Our target is the AbiEi family antitoxin of a type IV toxin-antitoxin system, from unclassified Naasia, and the chain we work with may be just one domain of it. In such a system, the antitoxin counteracts the harmful effect of its partner toxin.

The target sequence: MRLPDLLGPIELPAAELEALRLDGTLYCLAGVWRPSDLPETGEARAAAVALTLRDRLVADRLTAAWVLGAAERVPSPLQCCVPIEDRGAAGTPQLDIREVRLADGDVLRIGDLRLTSPLRTAVDLLGGEAWGEGVSGVVARLLRTESRNRLGRMLEERRFSTHRARRVRRLTRMADDPASPGDGN

The site combines a nonpolar floor with a lot of charge. L68, L108, I110, P118 and L142 offer greasy surface. R109, R141, R144, R150 and R153 bring positive charge, while E43, D104 and E146 bring negative charge. The stretch from V107 to I110 is a strand, so a binder can pair with its backbone.

The binder is a 68-residue miniprotein, and this is where it begins: MSDLLQAVELAHEEARRRGLTIPELRVAPVDGVTYIGAFYPADEKDIFRVENGKITPAESPSEFERAQ

Co-folded model of the target and the binder:
């Protein structure tokens, strides 16, 4: 019998999912379970997150970075956003939701998952409160040389209302010294 | 990941060249190949195939024809 590619409590009771995980038949992926003979791919990460997020939610920050392969671990709670036009979603223990403005080109869709693009994800992380070696490494993996130049232009053109100077400073320090990714000061 | 970032940027540049805006881009991995789709009003679209660092125009894969 073939197991579904992703399983949750609808498919099997939680105790059975955990027993199968402990015996190596399943592994846990962002709060859902996947047969151990199926590799963890970006598509699988996107599908796992999509099962938790509602239709109007967009994965962002470290959740988007994890789906894109730039972060090693998925955050708990999952980080996501909703366009201000669609407000009304409340956070839950599984979801850290914020209301944001999203411009054209800021959103990708992989299967059923909406998530922020690599550049928008980097912008959001550059302005965050939890800046440090882990997060700066994630941003470095999201960016390449051309991506850094485009991100710099994006920061100038869009005039993000908060933390713009912080984002520019952090980006500049990364470009000047990649081996010292900046501690957020 | 580099290939995806380049493909996203190419799709956005093409939209700008055509004077169009894209609220979101669609991405579909299919048999080791990644497709990027920009969908415009009046059933116009640009589809790009991304494989081994090469980005080329392509026909829309069936994965883009599902509802939502």
């Amino acid at each position: 019998m073939r197991l579904p590619d992703l399983l949750g409590p609808i498919e099997l009771p939680a105790a059975e999912l955990e027993a199968l995980r402990l015996d190596g038949t399943l592994y846990c992926l962002a709060g859902v379970w996947r047969p151990s003979d199926l590799p963890e791919t970006g598509e699988a990460r996107a599908a796992a997150v999509a099962l938790t997020l509602r239709d109007r939610l967009v994965a962002d920050r470290l959740t988007a970075a994890w789906v894109l392969g730039a972060a090693e671990r998925v955050p708990s709670p999952l980080q996501c956003c909703v366009p201000i036009e669609d407000r009304g979603a409340a956070g839950t223990p599984q979801l850290d939701i914020r209301e944001v403005r999203l411009a054209d080109g800021d959103v990708l869709r992989i299967g059923d998952l909406r998530l922020t693009s690599p550049l928008r994800t980097a912008v959001d992380l550059l302005g965050g409160e939890a800046w440090g070696e882990g997060v700066s490494g994630v941003v470095a993996r999201l960016l390449r040389t051309e991506s850094r130049n485009r991100l710099g232009r994006m920061l100038e053109e869009r005039r993000f209302s908060t933390h713009r100077a912080r984002r520019v400073r952090r980006l500049t320090r990364m470009a000047d010294d990649p081996a010292s990714p900046g501690d957020g000061n | 990941m580099s290939d995806l970032l380049q493909a996203v940027e190419l799709a956005h540049e093409e939209a700008r060249r055509r004077g169009l805006t894209i609220p979101e881009l669609r991405v579909a991995p299919v048999d080791g190949v990644t497709y990027i789709g920009a969908f415009y009003p009046a059933d116009e679209k640009d589809i790009f195939r991304v494989e081994n660092g090469k980005i080329t125009p392509a026909e829309s894969p069936s994965e883009f024809e599902r509802a939502q």

Two parts of it meet the target. In the first helix, L5 sits against P118 and S147, V8 against L108, and E9 and E13 form salt bridges with R150. In the first strand, L25 and V27 pair backbone to backbone with the target strand, and E24 forms salt bridges with R109 and R114. The binding effects I describe are plausible, but structures and outcomes alike are computed, not measured.

Each mutant is compared with the current lead, which at this point is the starting design.

Following L5N + P23K + E24L, this binder is predicted to bind the target more weakly, so the lead stays. L5 sits on P118 and S147, P23 only grazes D104 and V107, and E24 is bridged to R109 and R114. The model places none of the new side chains with confidence. One likely factor is that leucine at 24 has no charge to offer two arginines, though the three changes can't be separated.

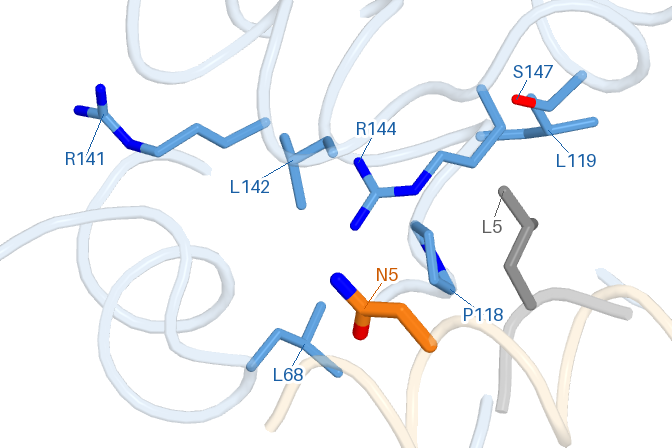
Close-up of L5N, with the old side chain gray, the new one orange and target residues including P118, L142 and S147 blue. Only one of the repeated predictions is pictured each time, with dashes for its possible hydrogen bonds; the text goes by what most predictions agree on, which may be fewer bonds.

The I22K + P23K + V27D variant's predicted binding underperforms the current lead by a wide margin, and the lead is kept. I22 and P23 make only marginal contact near D104, but V27 lies against I110 and pairs with the backbone of R109. The mutant's pose is uncertain. Aspartate is a charged replacement for a nonpolar side chain beside I110, which probably costs something here.

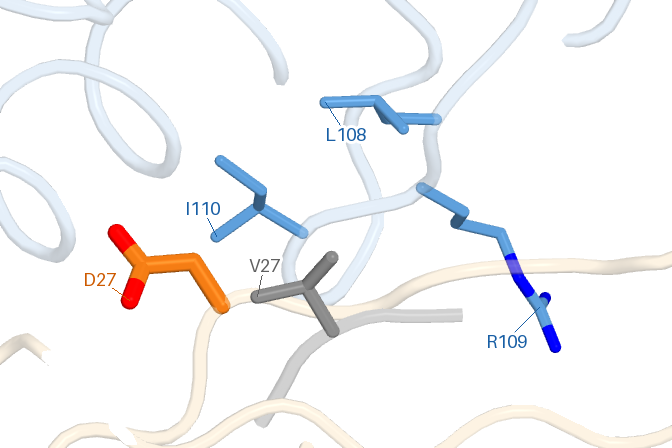
Close-up of V27D, laid onto the earlier design's pose, with target residues L108, R109 and I110.

Quick pass on S2T + V27T: the prediction is that it hurts binding, and the lead doesn't move. S2 is a loop residue that just brushes R144. V27 is the more engaged of the two, against I110. Threonine is close to valine in size but more polar, so a poorer match to I110 is a reasonable guess. The model isn't sure where either new side chain goes.

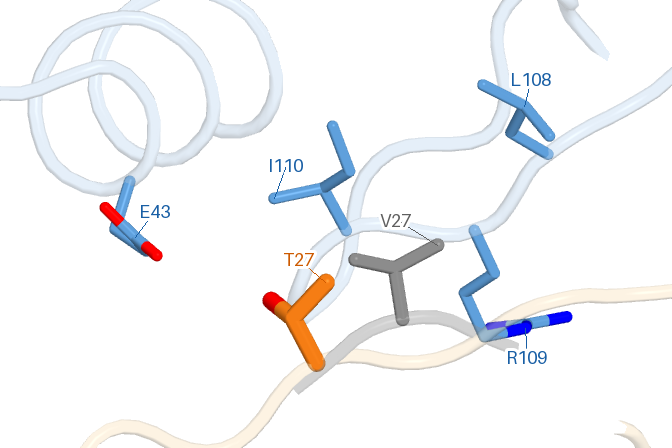
Close-up of V27T, with target residues E43, L108, R109 and I110.

L4M + L25V + Q68N vs. the current lead, on predicted binding: advantage to the current lead. L4 and Q68 have slight contacts, with L68 and L108 for the first and R109 for the second. L25 does more, covering L108 and pairing with the backbone of V107 and R109. Valine is still nonpolar but smaller, so it may fill less of the space over L108. With no reliable pose, that stays a guess.

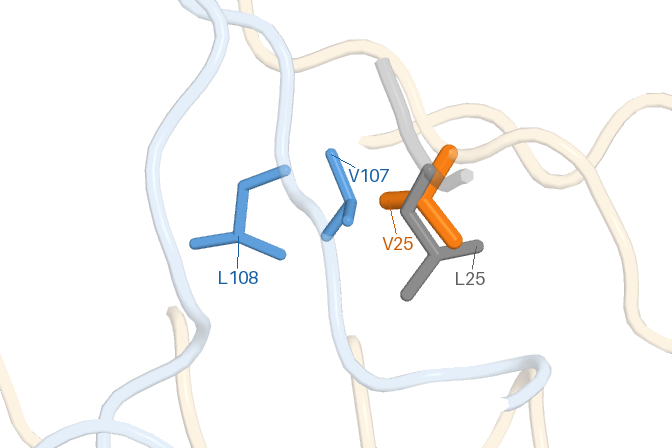
Close-up of L25V, laid onto the earlier design's pose, with target residues V107 and L108.

Following L5M + E24H, this binder is expected to bind the target more weakly, and the lead carries on. Methionine at 5 is nonpolar, like the leucine that rests on P118 and S147. Histidine at 24 gives up the full negative charge that faces R109 and R114, which is the easier loss to understand. Still, the changes come as a pair, and the mutant's contacts are not settled.

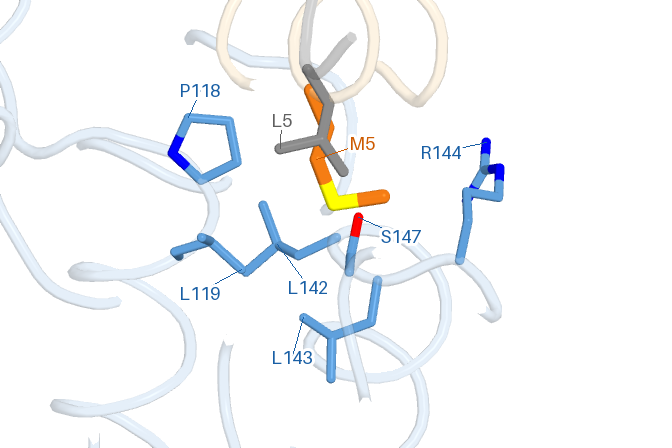
Close-up of L5M, laid onto the earlier design's pose, with target residues including P118, L142 and S147.

The L5H + E9K variant's predicted binding falls far below that of the current lead, which we keep. In the lead, E9 forms a salt bridge with R150, one helical turn along from L5. Lysine reverses that charge, so it would probably repel the arginine. Histidine is also more polar than the leucine it replaces by P118. The model commits to no position for either.

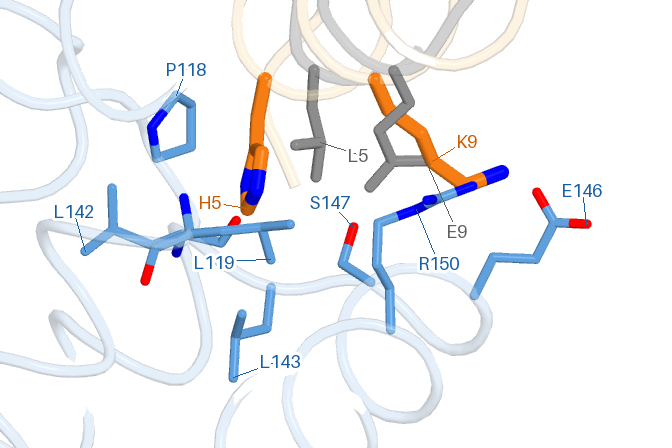
Close-up of L5H and E9K, laid onto the earlier design's pose, with target residues including P118, S147 and R150.

Quick pass on V8R + E24L: by prediction it hurts binding badly, and the lead holds its place. V8 is a helix residue lying on L108, and E24 is the strand residue bridged to R109 and R114. Arginine brings a positive charge to a nonpolar contact, while leucine removes a negative one from a basic patch. Either could contribute, and an uncertain pose leaves the split open.

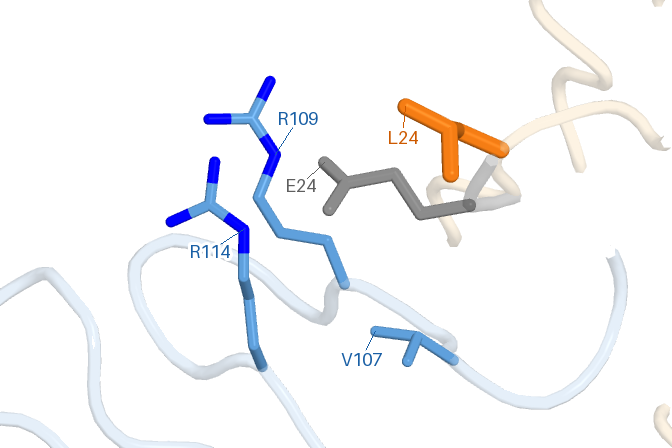
Close-up of E24L, laid onto the earlier design's pose, with target residues V107, R109 and R114.

S2G + L5V + E9D vs. the current lead, on predicted binding: a tie, and the lead stays as it is. This time the contacts are readable. G2 makes a hydrogen bond to R144 through its own backbone. V5 still touches P118 and trades S147 for L142. D9 keeps the salt bridge with R150 and adds a hydrogen bond to S147. The likely reason for the tie is that the nonpolar character at 5 and the negative charge at 9 both survive.

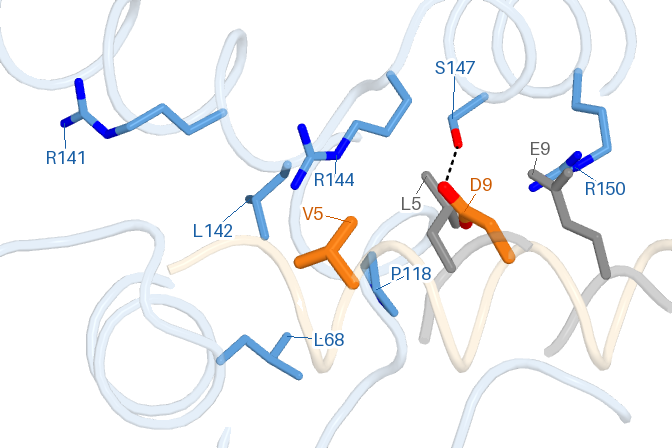
Close-up of L5V and E9D, with target residues including P118, L142, S147 and R150.

Following P23E + N52D, this binder is predicted to bind the target more weakly, so the lead is unchanged. N52 has no steady contact with the target, whereas P23 sits at the edge of D104 and V107. Glutamate there would put a negative charge near the negative D104, and some repulsion is plausible. The mutant's own pose is too unsure to confirm it.

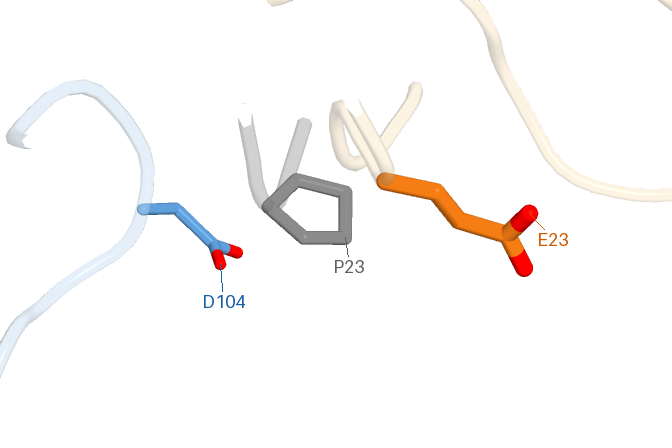
Close-up of P23E, laid onto the earlier design's pose, with target residue D104.

The E9Y + L25S variant's predicted binding underperforms the current lead, and the lead remains. Tyrosine at 9 has no negative charge for R150. Serine at 25 is small and polar where leucine covers L108. Both are believable losses, but they arrive together and neither new side chain is placed with confidence.

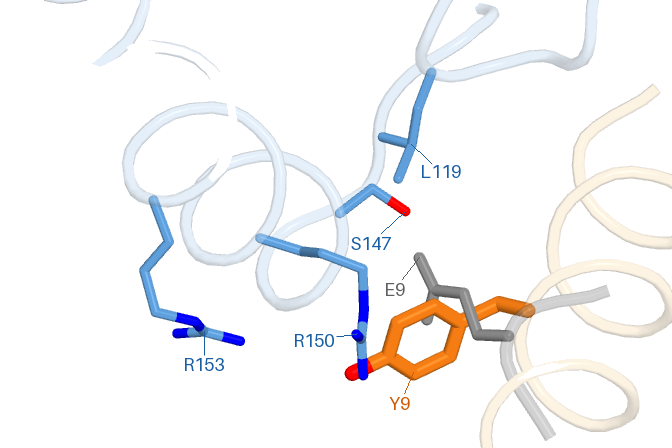
Close-up of E9Y, laid onto the earlier design's pose, with target residues L119, S147, R150 and R153.

Quick pass on P23L + R26W: the prediction is that it helps binding, and this mutant becomes the current lead. Leucine at 23 settles against D104 and pairs with the backbone of G105, where proline had only a light touch. W26 lies on R109, which R26 merely brushed. Swapping a positive charge for an aromatic ring beside an arginine probably helps. L5 also picks up L68 and L142, although V27 loses its contact with I110. We can't divide the credit between the two changes.

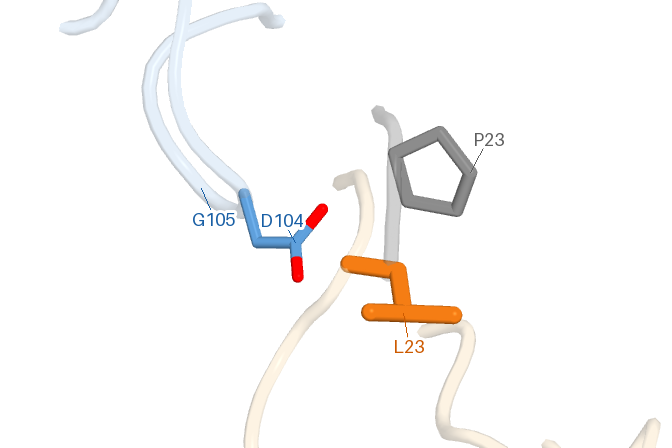
Close-up of P23L, with target residues D104 and G105.

D3E + W26Y + T56A vs. the current lead, on predicted binding: advantage to the current lead, so W26 stays. Y26 keeps R109 and adds G111, and E13 gains a salt bridge with R144. Against that, H12 lets go of R150 and L23 loses its backbone pairing with G105. D3 and T56 have no steady target contact before or after. With gains and losses this mixed, the contacts don't really explain the result.

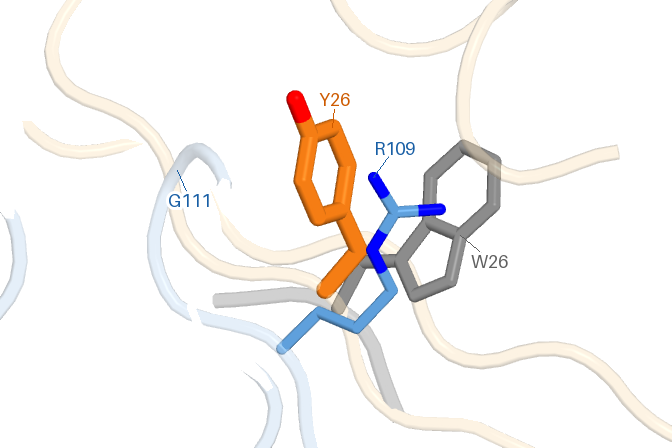
Close-up of W26Y, with target residues R109 and G111.

Following I22P + W26Y, this binder is predicted to bind the target about as strongly as before, and the lead is retained. P22 keeps the backbone pairing with G105 that I22 has, and Y26 still covers R109. Elsewhere, H12 again leaves R150 and L23 again loses G105, while L4 reaches G42 and R16 reaches R150. The preserved contacts at 22 and 26 fit a level result.

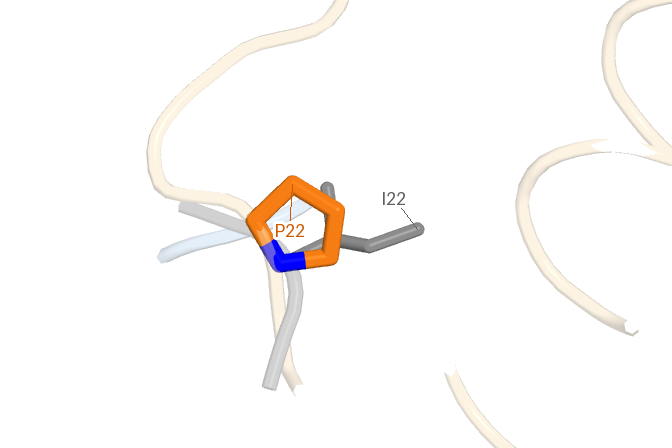
Close-up of I22P, where no target residue is close enough to be drawn.

The H12F + R16E + W26Y variant's predicted binding outperforms the current lead by a wide margin, so it takes over as lead. R16 had sat close to R153, like charge beside like charge. E16 instead forms salt bridges with R150 and R153, and that charge reversal is the most readable gain. F12 moves off R150 to lie against G105 and S117, and Y26 covers R109 and G111. There are costs: E9 gives up its salt bridge with R150, and L23 its pairing with G105. W26Y brought no gain in its two earlier combinations, so it is unlikely to explain this jump alone, but H12F and R16E remain unseparated.

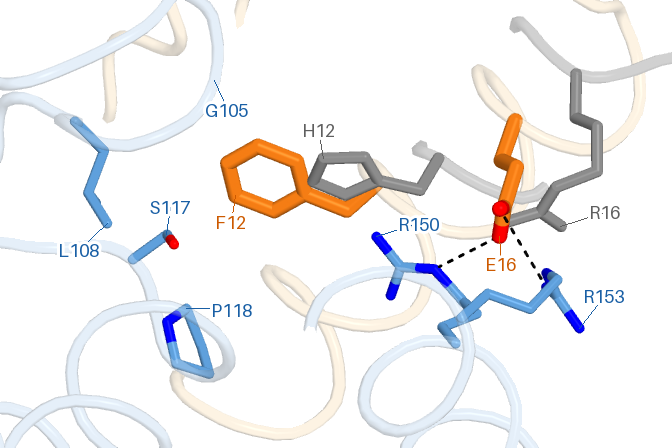
Close-up of H12F and R16E, with target residues G105, L108, S117, P118, R150 and R153.

Quick pass on E13K + V27Y: by prediction it hurts binding severely, and the lead stands. E13 has a salt bridge with R144, a hydrogen bond to S147 and contact with R150. K13 keeps no steady contact at all, which fits a positive charge being unwelcome among arginines. Y27 still touches I110 and gains a hydrogen bond to E43, but its backbone pairing with G111 is gone. The charge reversal looks like the clearer problem, though the pair isn't split.

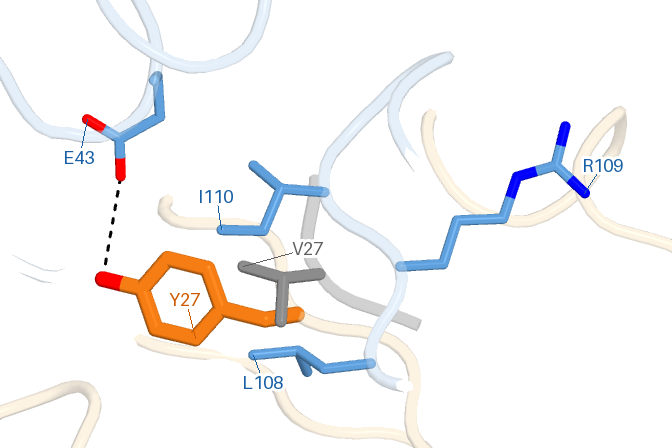
Close-up of V27Y, with target residues E43, L108, R109 and I110.

L5Y + Y26F + T34V vs. the current lead, on predicted binding: a large advantage to the current lead, which is kept. Y5 holds P118 and L142 and adds a hydrogen bond to the backbone of L142, but loses L68. F26 keeps R109 and drops G111. V34 loses the hydrogen bond that T34 makes to E43, as expected for a side chain with no polar group. The losses point the right way, but their shares are unknown.

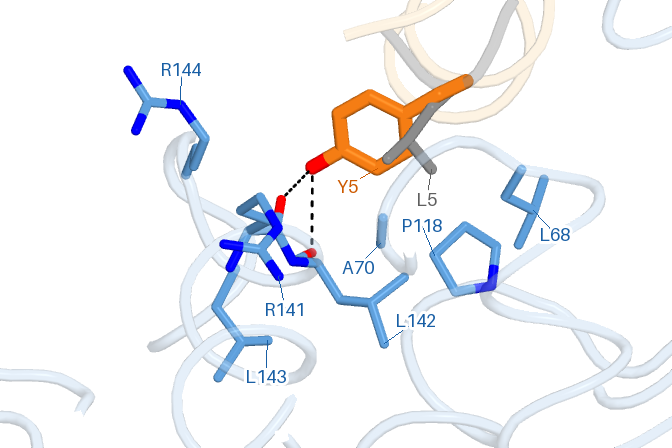
Close-up of L5Y, with target residues including L68, P118, L142 and R144.

So the overall best is the mutant that brought in H12F, R16E and W26Y on top of P23L. It is predicted to bind far more strongly than the starting design: MSDLLQAVELAFEEAERRGLTILELYVAPVDGVTYIGAFYPADEKDIFRVENGKITPAESPSEFERAQ

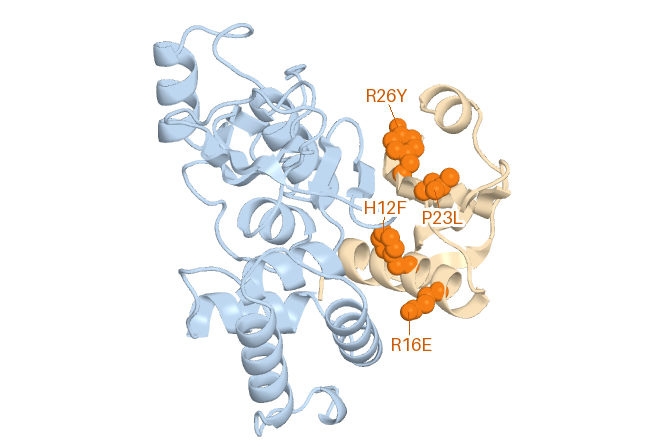
The whole final complex, with the target pale blue, the binder pale orange and the side chains that differ from the start shown as orange spheres.

What does this target want from a binder? The predictions favor a helix that is nonpolar on one part and acidic on another. Positions 5 and 8 meet L68, L108, P118 and L142, and they call for nonpolar side chains. Leucine at 5 is never beaten. Valine holds level there, while asparagine, histidine, methionine and tyrosine all sit in weaker mutants, always in company.

Positions 9, 13 and 16 face R144, R150 and R153, and there the predictions favor acids. Aspartate can stand in for glutamate at 9. Lysine at 9 or 13 appears only in mutants that fall far behind. Phenylalanine at 12, against G105 and S117, belongs to the best design, but its own share is untested.

On the strand, keep the backbone pairing with R109 and its neighbors. Leucine at 25 and valine at 27 suit L108 and I110, and every replacement tried there comes with a loss. Glutamate at 24 answers R109, and neither leucine nor histidine keeps pace. At 23, leucine by D104 is favored over lysine or glutamate. At 26, an aromatic over R109 looks useful, though the choice between tryptophan and tyrosine depends on the rest of the design. Threonine at 34 is worth keeping for E43.

Above all, avoid positive charge facing the arginines, and polar or charged side chains over the nonpolar floor. Most of these changes were made in combination, so treat each lesson as a well-supported lean that still needs testing at the bench.